Interviewer: The target is ribosome-binding factor A: MAQHYRVGRLEQEIEREVNDILLKRVRDPRVAGVTITGVTVTGDLQQATIYYSILSDKASDGEKTAAGLAKATGLIRSELGSRLSIYKTPELTFERDNSVQYGSRIDELINNLKRQD

The starting nanobody, numbered sequentially along its chain, is: QVQLQESGGGLVQAGGSLRLSCAASGSLSSNFFMGWYRQAPGKQREFVAISSRTKPFYAGSVKGRFTISRDNAKNTVYLQMNSLEPEDTAVYYCNVYQRREHYWGQGTQVTVSA

Designer: Every structure and binding effect discussed here is predicted rather than measured.

Interviewer: What does N31->E, Y97->I and R99->Y do to the nanobody?

Designer: Originally, N31 rests against target N19. Y97 lies on target T37, D97, S99 and V100, hydrogen-bonding to D97. R99 touches target Q12, forms a salt bridge with E15 and pairs backbones with T37. The mutant comes out far behind in the prediction, with no reliable binding arrangement. Losing the salt bridge and tyrosine hydroxyl may matter, but the mutations cannot be separated.

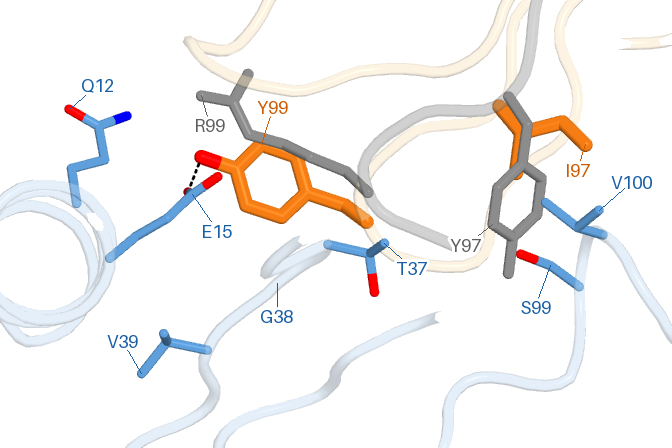
R99->Y and Y97->I near target E15, T37 and V100, with old side chains gray, new ones orange and target residues blue. The close-ups each come from a single predicted structure, whose polar contacts are dashed; the discussion ignores those that don't recur across predictions.

Interviewer: What about N31->S with F57->N?

Designer: N31 touches target N19, while F57 covers target L55, D57 and Q101. The prediction puts this pair ahead, so it becomes the template, the design that further mutations build on. S31 hydrogen-bonds to target N19 and the I36 backbone, and N57 keeps only the L55 contact. Nearby, binder S29 and S30 gain hydrogen bonds to target E15 and N19. A small serine may let the first binding loop, CDR1, settle closer, though either mutation could contribute.

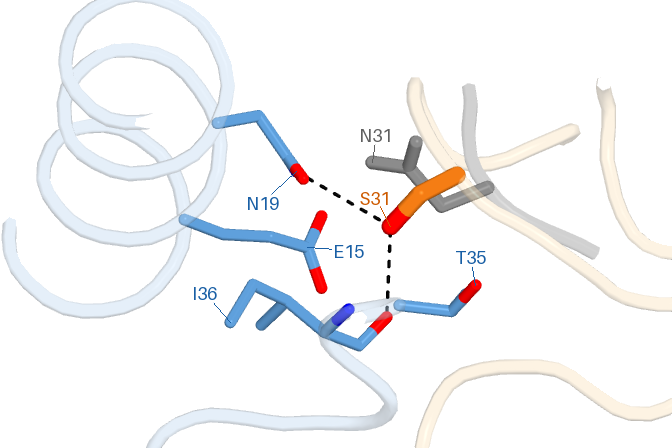
N31->S beside target E15, N19, T35 and I36.

Interviewer: And S30->I, S52->R and N57->F together?

Designer: In the template, S30 hydrogen-bonds to target N19, S52 grazes target T35 and L55, and N57 leans on that leucine. This mutant comes out far behind, without a dependable predicted complex. Isoleucine cannot make the serine's hydrogen bond, and arginine may be too bulky at 52.

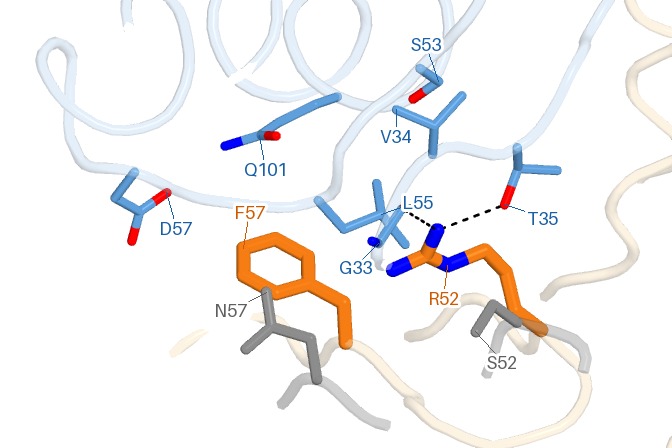
S52->R and N57->F near target T35, L55, D57 and Q101.

Interviewer: How does P56->T fare alone?

Designer: P56 only brushes target L55. The mutant comes out level in the prediction, and the template stays. Threonine is just as marginal, and although binder N57 loses its L55 contact, this edge position seems tolerant.

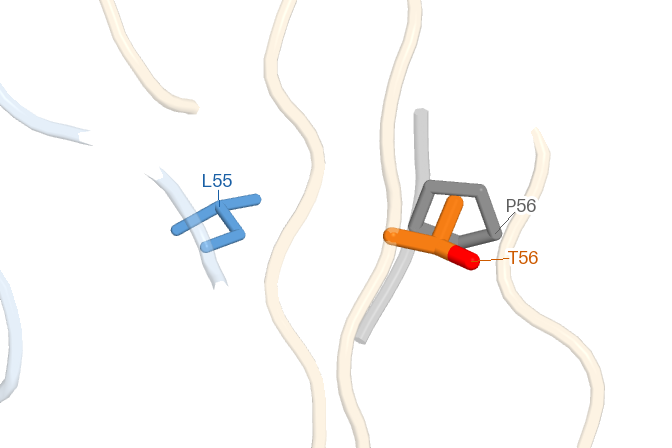
P56->T beside target L55.

Interviewer: Suppose we combine F33->M and S51->L?

Designer: F33 spreads across target T35, T37, S53, L55 and V100, whereas S51 scarcely reaches L55. In the prediction, the pair comes out well behind. M33 retains only T35 and V100, and L51 finds no lasting partner. Binder S30 loses its bond to target N19, despite new contacts elsewhere. Poorer coverage of the L55 patch is a plausible cause, but leucine at 51 could also disturb the loop.

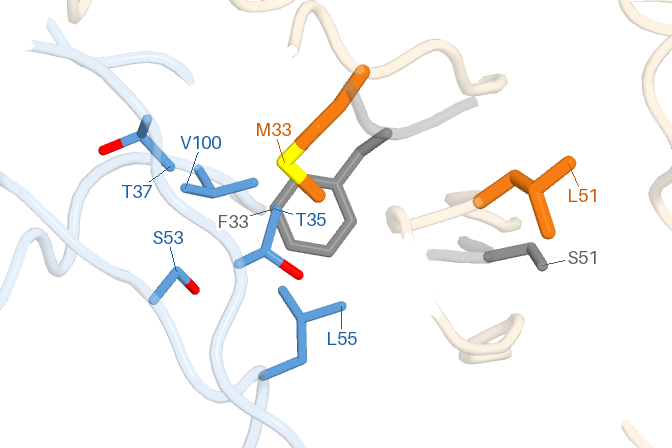
F33->M and S51->L near target T35, T37, S53, L55 and V100.

Interviewer: What happens with S31->N and S51->R?

Designer: S31 bonds to target N19 and the I36 backbone, and S51 lies at the fringe of target L55. The predicted result is far behind the template. N31 merely touches N19, binder S29 and S30 lose their hydrogen bonds too, and R51 adds no real contact. This suggests that serine at 31 supports the whole CDR1 network, although the arginine may share the blame.

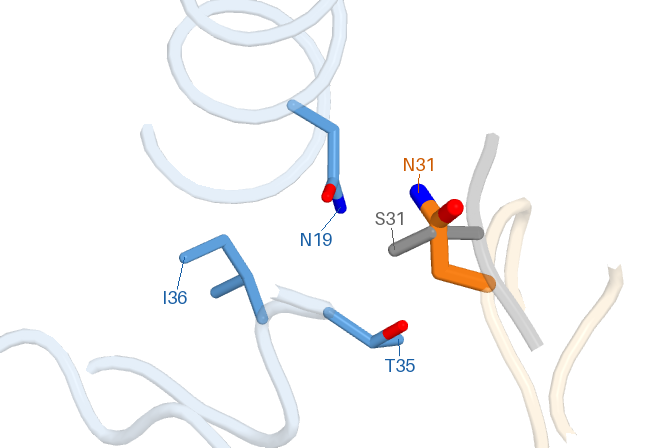
S31->N beside target N19, T35 and I36.

Interviewer: Take F33->L, Y97->L and R100->E.

Designer: F33 and Y97 both cover target T37 and V100, with Y97 also bonding to target D97. R100 pairs backbones with target T37 and rests on Y51. Together they come out far behind, and the prediction yields no trustworthy placement. Leucine at 97 lacks a hydroxyl, and glutamate at 100 may be unwelcome near target D97, but no single culprit is identifiable here.

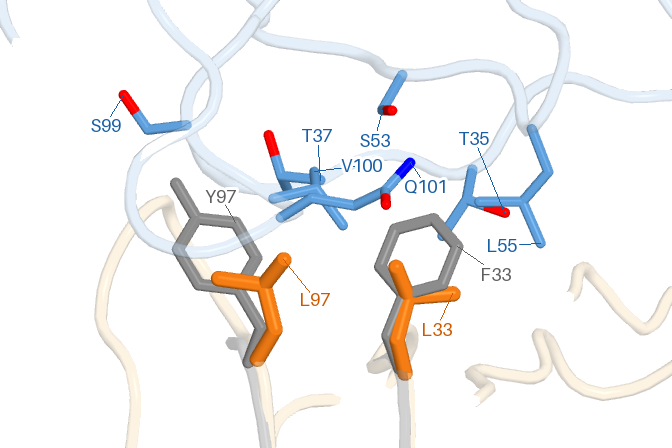
F33->L and Y97->L, laid onto the template's pose, near target T35, T37, L55 and V100.

Interviewer: And S31->F by itself?

Designer: That replaces the serine bonded to target N19 and the I36 backbone. It comes out a long way behind in the prediction. F31 touches N19 but makes neither bond, and binder S30 loses its own bond to N19. With asparagine also failing to form these bonds, the site appears to need a small hydroxyl side chain.

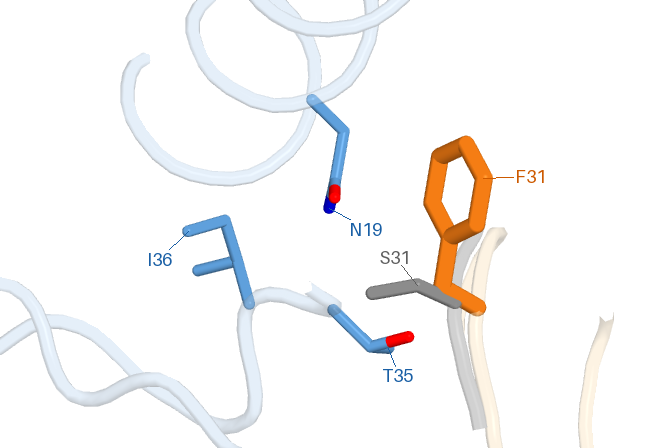
S31->F beside target N19, T35 and I36.

Interviewer: Where do S52->Y and N57->F land?

Designer: S52 makes glancing contact with target T35 and L55, and N57 sits against L55. The prediction places this mutant far behind and cannot position it convincingly. Phenylalanine at 57 was compatible with the starting complex, so crowding at 52 is the likelier explanation, as it may have been with arginine.

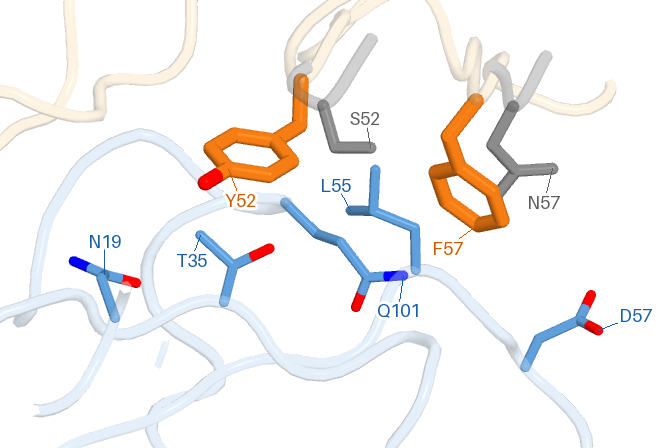
S52->Y and N57->F near target T35, L55, D57 and Q101.

Interviewer: What does R99->L do?

Designer: R99 supplies the salt bridge to target E15 and a backbone bond to T37. On its own, this mutation comes out far behind, leaving no credible predicted complex. Leucine could still offer the backbone bond, so the loss probably reflects the missing charged side chain.

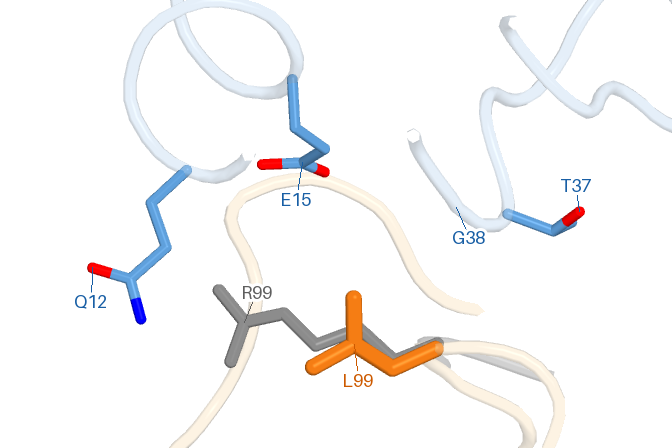
R99->L near target Q12, E15, T37 and G38.

Interviewer: How about R99->K with S51->T?

Designer: The arginine again starts out paired with target E15 and T37, and S51 hardly touches target L55. This one comes out behind in the prediction, though less severely. K99 keeps the backbone bond but loses the salt bridge, while T51 stays peripheral. Positive charge alone may be insufficient, since lysine lacks arginine's reach and its two-pronged grip on a carboxylate.

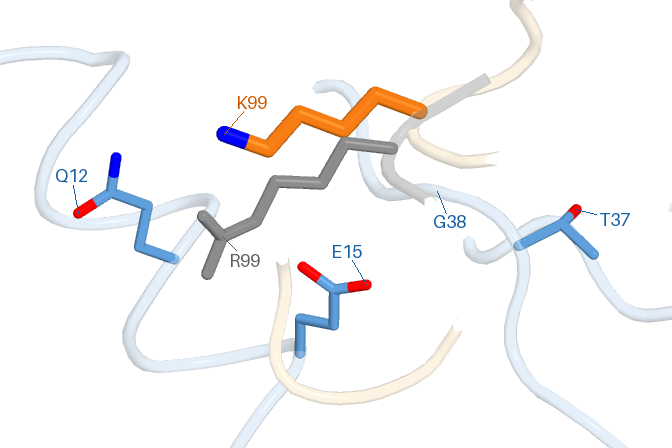
R99->K near target Q12, E15, T37 and G38.

Interviewer: And F33->W with S52->A?

Designer: F33 fills the patch around target T35, L55 and V100, with S52 at its rim. The mutant comes out far behind, and its predicted placement is unreliable. Tryptophan may overfill the space, or the serine's hydroxyl may help shape its loop.

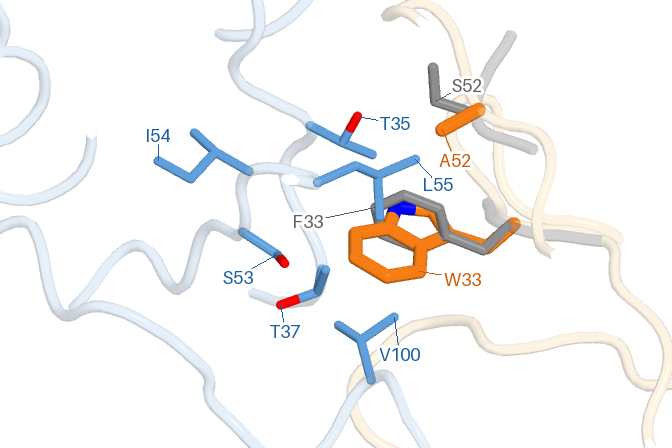
F33->W and S52->A, laid onto the template's pose, near target T35, S53, L55 and V100.

Interviewer: What comes of K55->Q, P56->T and E101->T?

Designer: Binder K55 and P56 only skim target L55, and E101 has no consistent partner. The trio comes out ahead in the prediction and becomes the template. Binder Q55 now lies against target G33 and L55, and both Q55 and N57 hydrogen-bond to the L55 backbone. Some framework contacts with target Q101 and Y102 disappear. Since T56 remains marginal and T101 makes no steady contact, the neutral glutamine looks the likeliest contributor, though it is not tested alone.

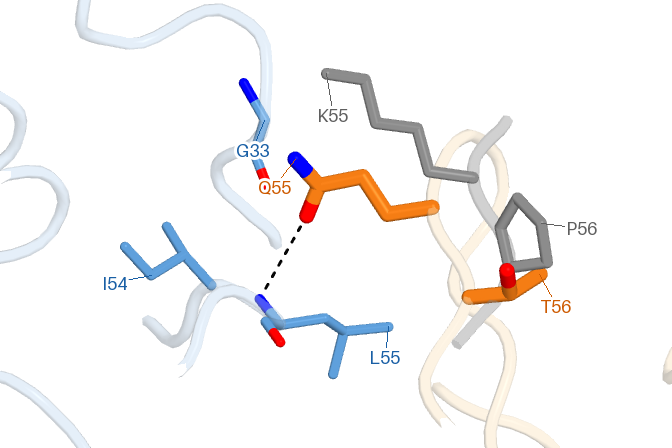
K55->Q and P56->T near target G33, I54 and L55.

Interviewer: Consider F32->Y, I50->Y and R99->G.

Designer: F32 grazes target T35, I50 rests on target L55, and R99 holds target E15 and T37. The prediction leaves this mutant far behind. Y32 stays marginal and Y50 adds contact with target V100, but G99 keeps only the backbone bond, and binder S29 also lets go of E15. Losing both links to that glutamate probably outweighs the extra packing.

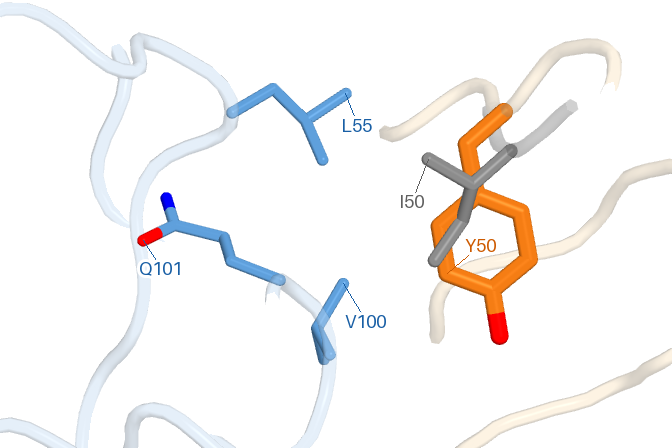
I50->Y near target L55, V100 and Q101.

Interviewer: What about F33->L alone?

Designer: F33 contacts target T35, T37, S53, L55 and V100. This mutant comes out ahead in the prediction and takes over as the template. L33 keeps T35, L55 and V100. Binder Y97 gains a hydrogen bond to target S99 as binder H102 loses one, and binder F47 regains target Q101. The contacts do not fully explain the gain, but compact leucine may fit better while still reaching L55, which methionine missed. The earlier triple containing F33->L therefore probably suffered from Y97->L or R100->E.

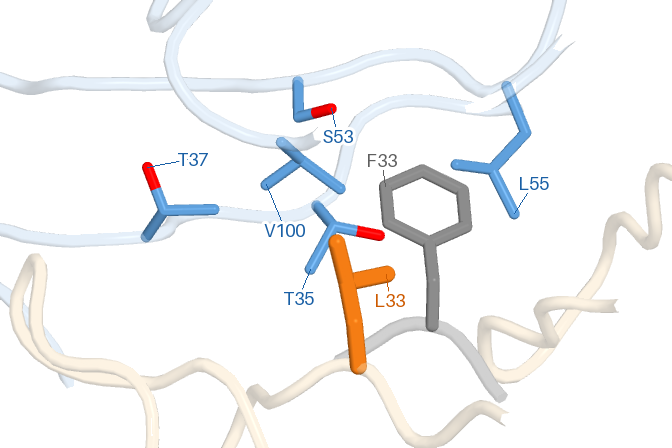
F33->L near target T35, T37, S53, L55 and V100.

Interviewer: And S30->D with S51->T?

Designer: S30 hydrogen-bonds to target N19, and S51 is barely within reach of target L55. The pair comes out about even in the prediction, so the template is unchanged. D30 loses the bond and only brushes target R16 and N19, while T51 remains peripheral. That bond seems dispensable, or nearness to the arginine compensates. Tolerance of T51 also points to R99->K as the earlier pair's weakness.

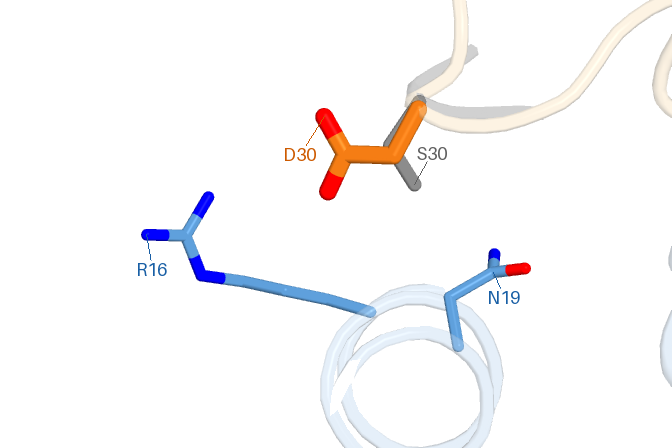
S30->D beside target R16 and N19.

Interviewer: Which design is best overall?

Designer: The one carrying N31->S, F33->L, K55->Q, P56->T, F57->N and E101->T. It comes out far ahead of the start, with a confidently predicted interface: QVQLQESGGGLVQAGGSLRLSCAASGSLSSSFLMGWYRQAPGKQREFVAISSRTQTNYAGSVKGRFTISRDNAKNTVYLQMNSLEPEDTAVYYCNVYQRRTHYWGQGTQVTVSA

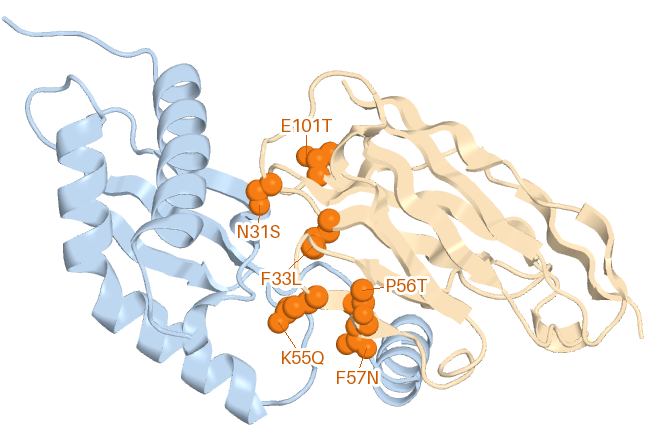
The final complex, with the target pale blue, the binder pale orange and side chains that differ from the start as orange spheres.

Interviewer: So what does this target want from a binder?

Designer: The predictions favor arginine at binder position 99 for target E15, with the backbones of 99 and 100 pairing with target T37. They favor serine at 31, bonding to target N19 and I36, supported by binder S29 at target E15. The patch of target T35, L55 and V100 suits a compact hydrophobic residue, leucine, at 33. Tyrosine at 97 offers both packing and hydrogen bonds to target D97 and S99. Neutral amides at binder 55 and 57 appear to suit the backbone of target L55, while binder Y37, F47 and I50 meet the stretch from target Q101 to G103.

Positions 30, 51 and 56 tolerate some small polar substitutions. The predictions argue against replacing R99 or enlarging S31. With less certainty, because those mutations come in combinations, they also disfavor removing Y97, adding negative charge at 100, or putting bulkier side chains at 33, 51 and 52.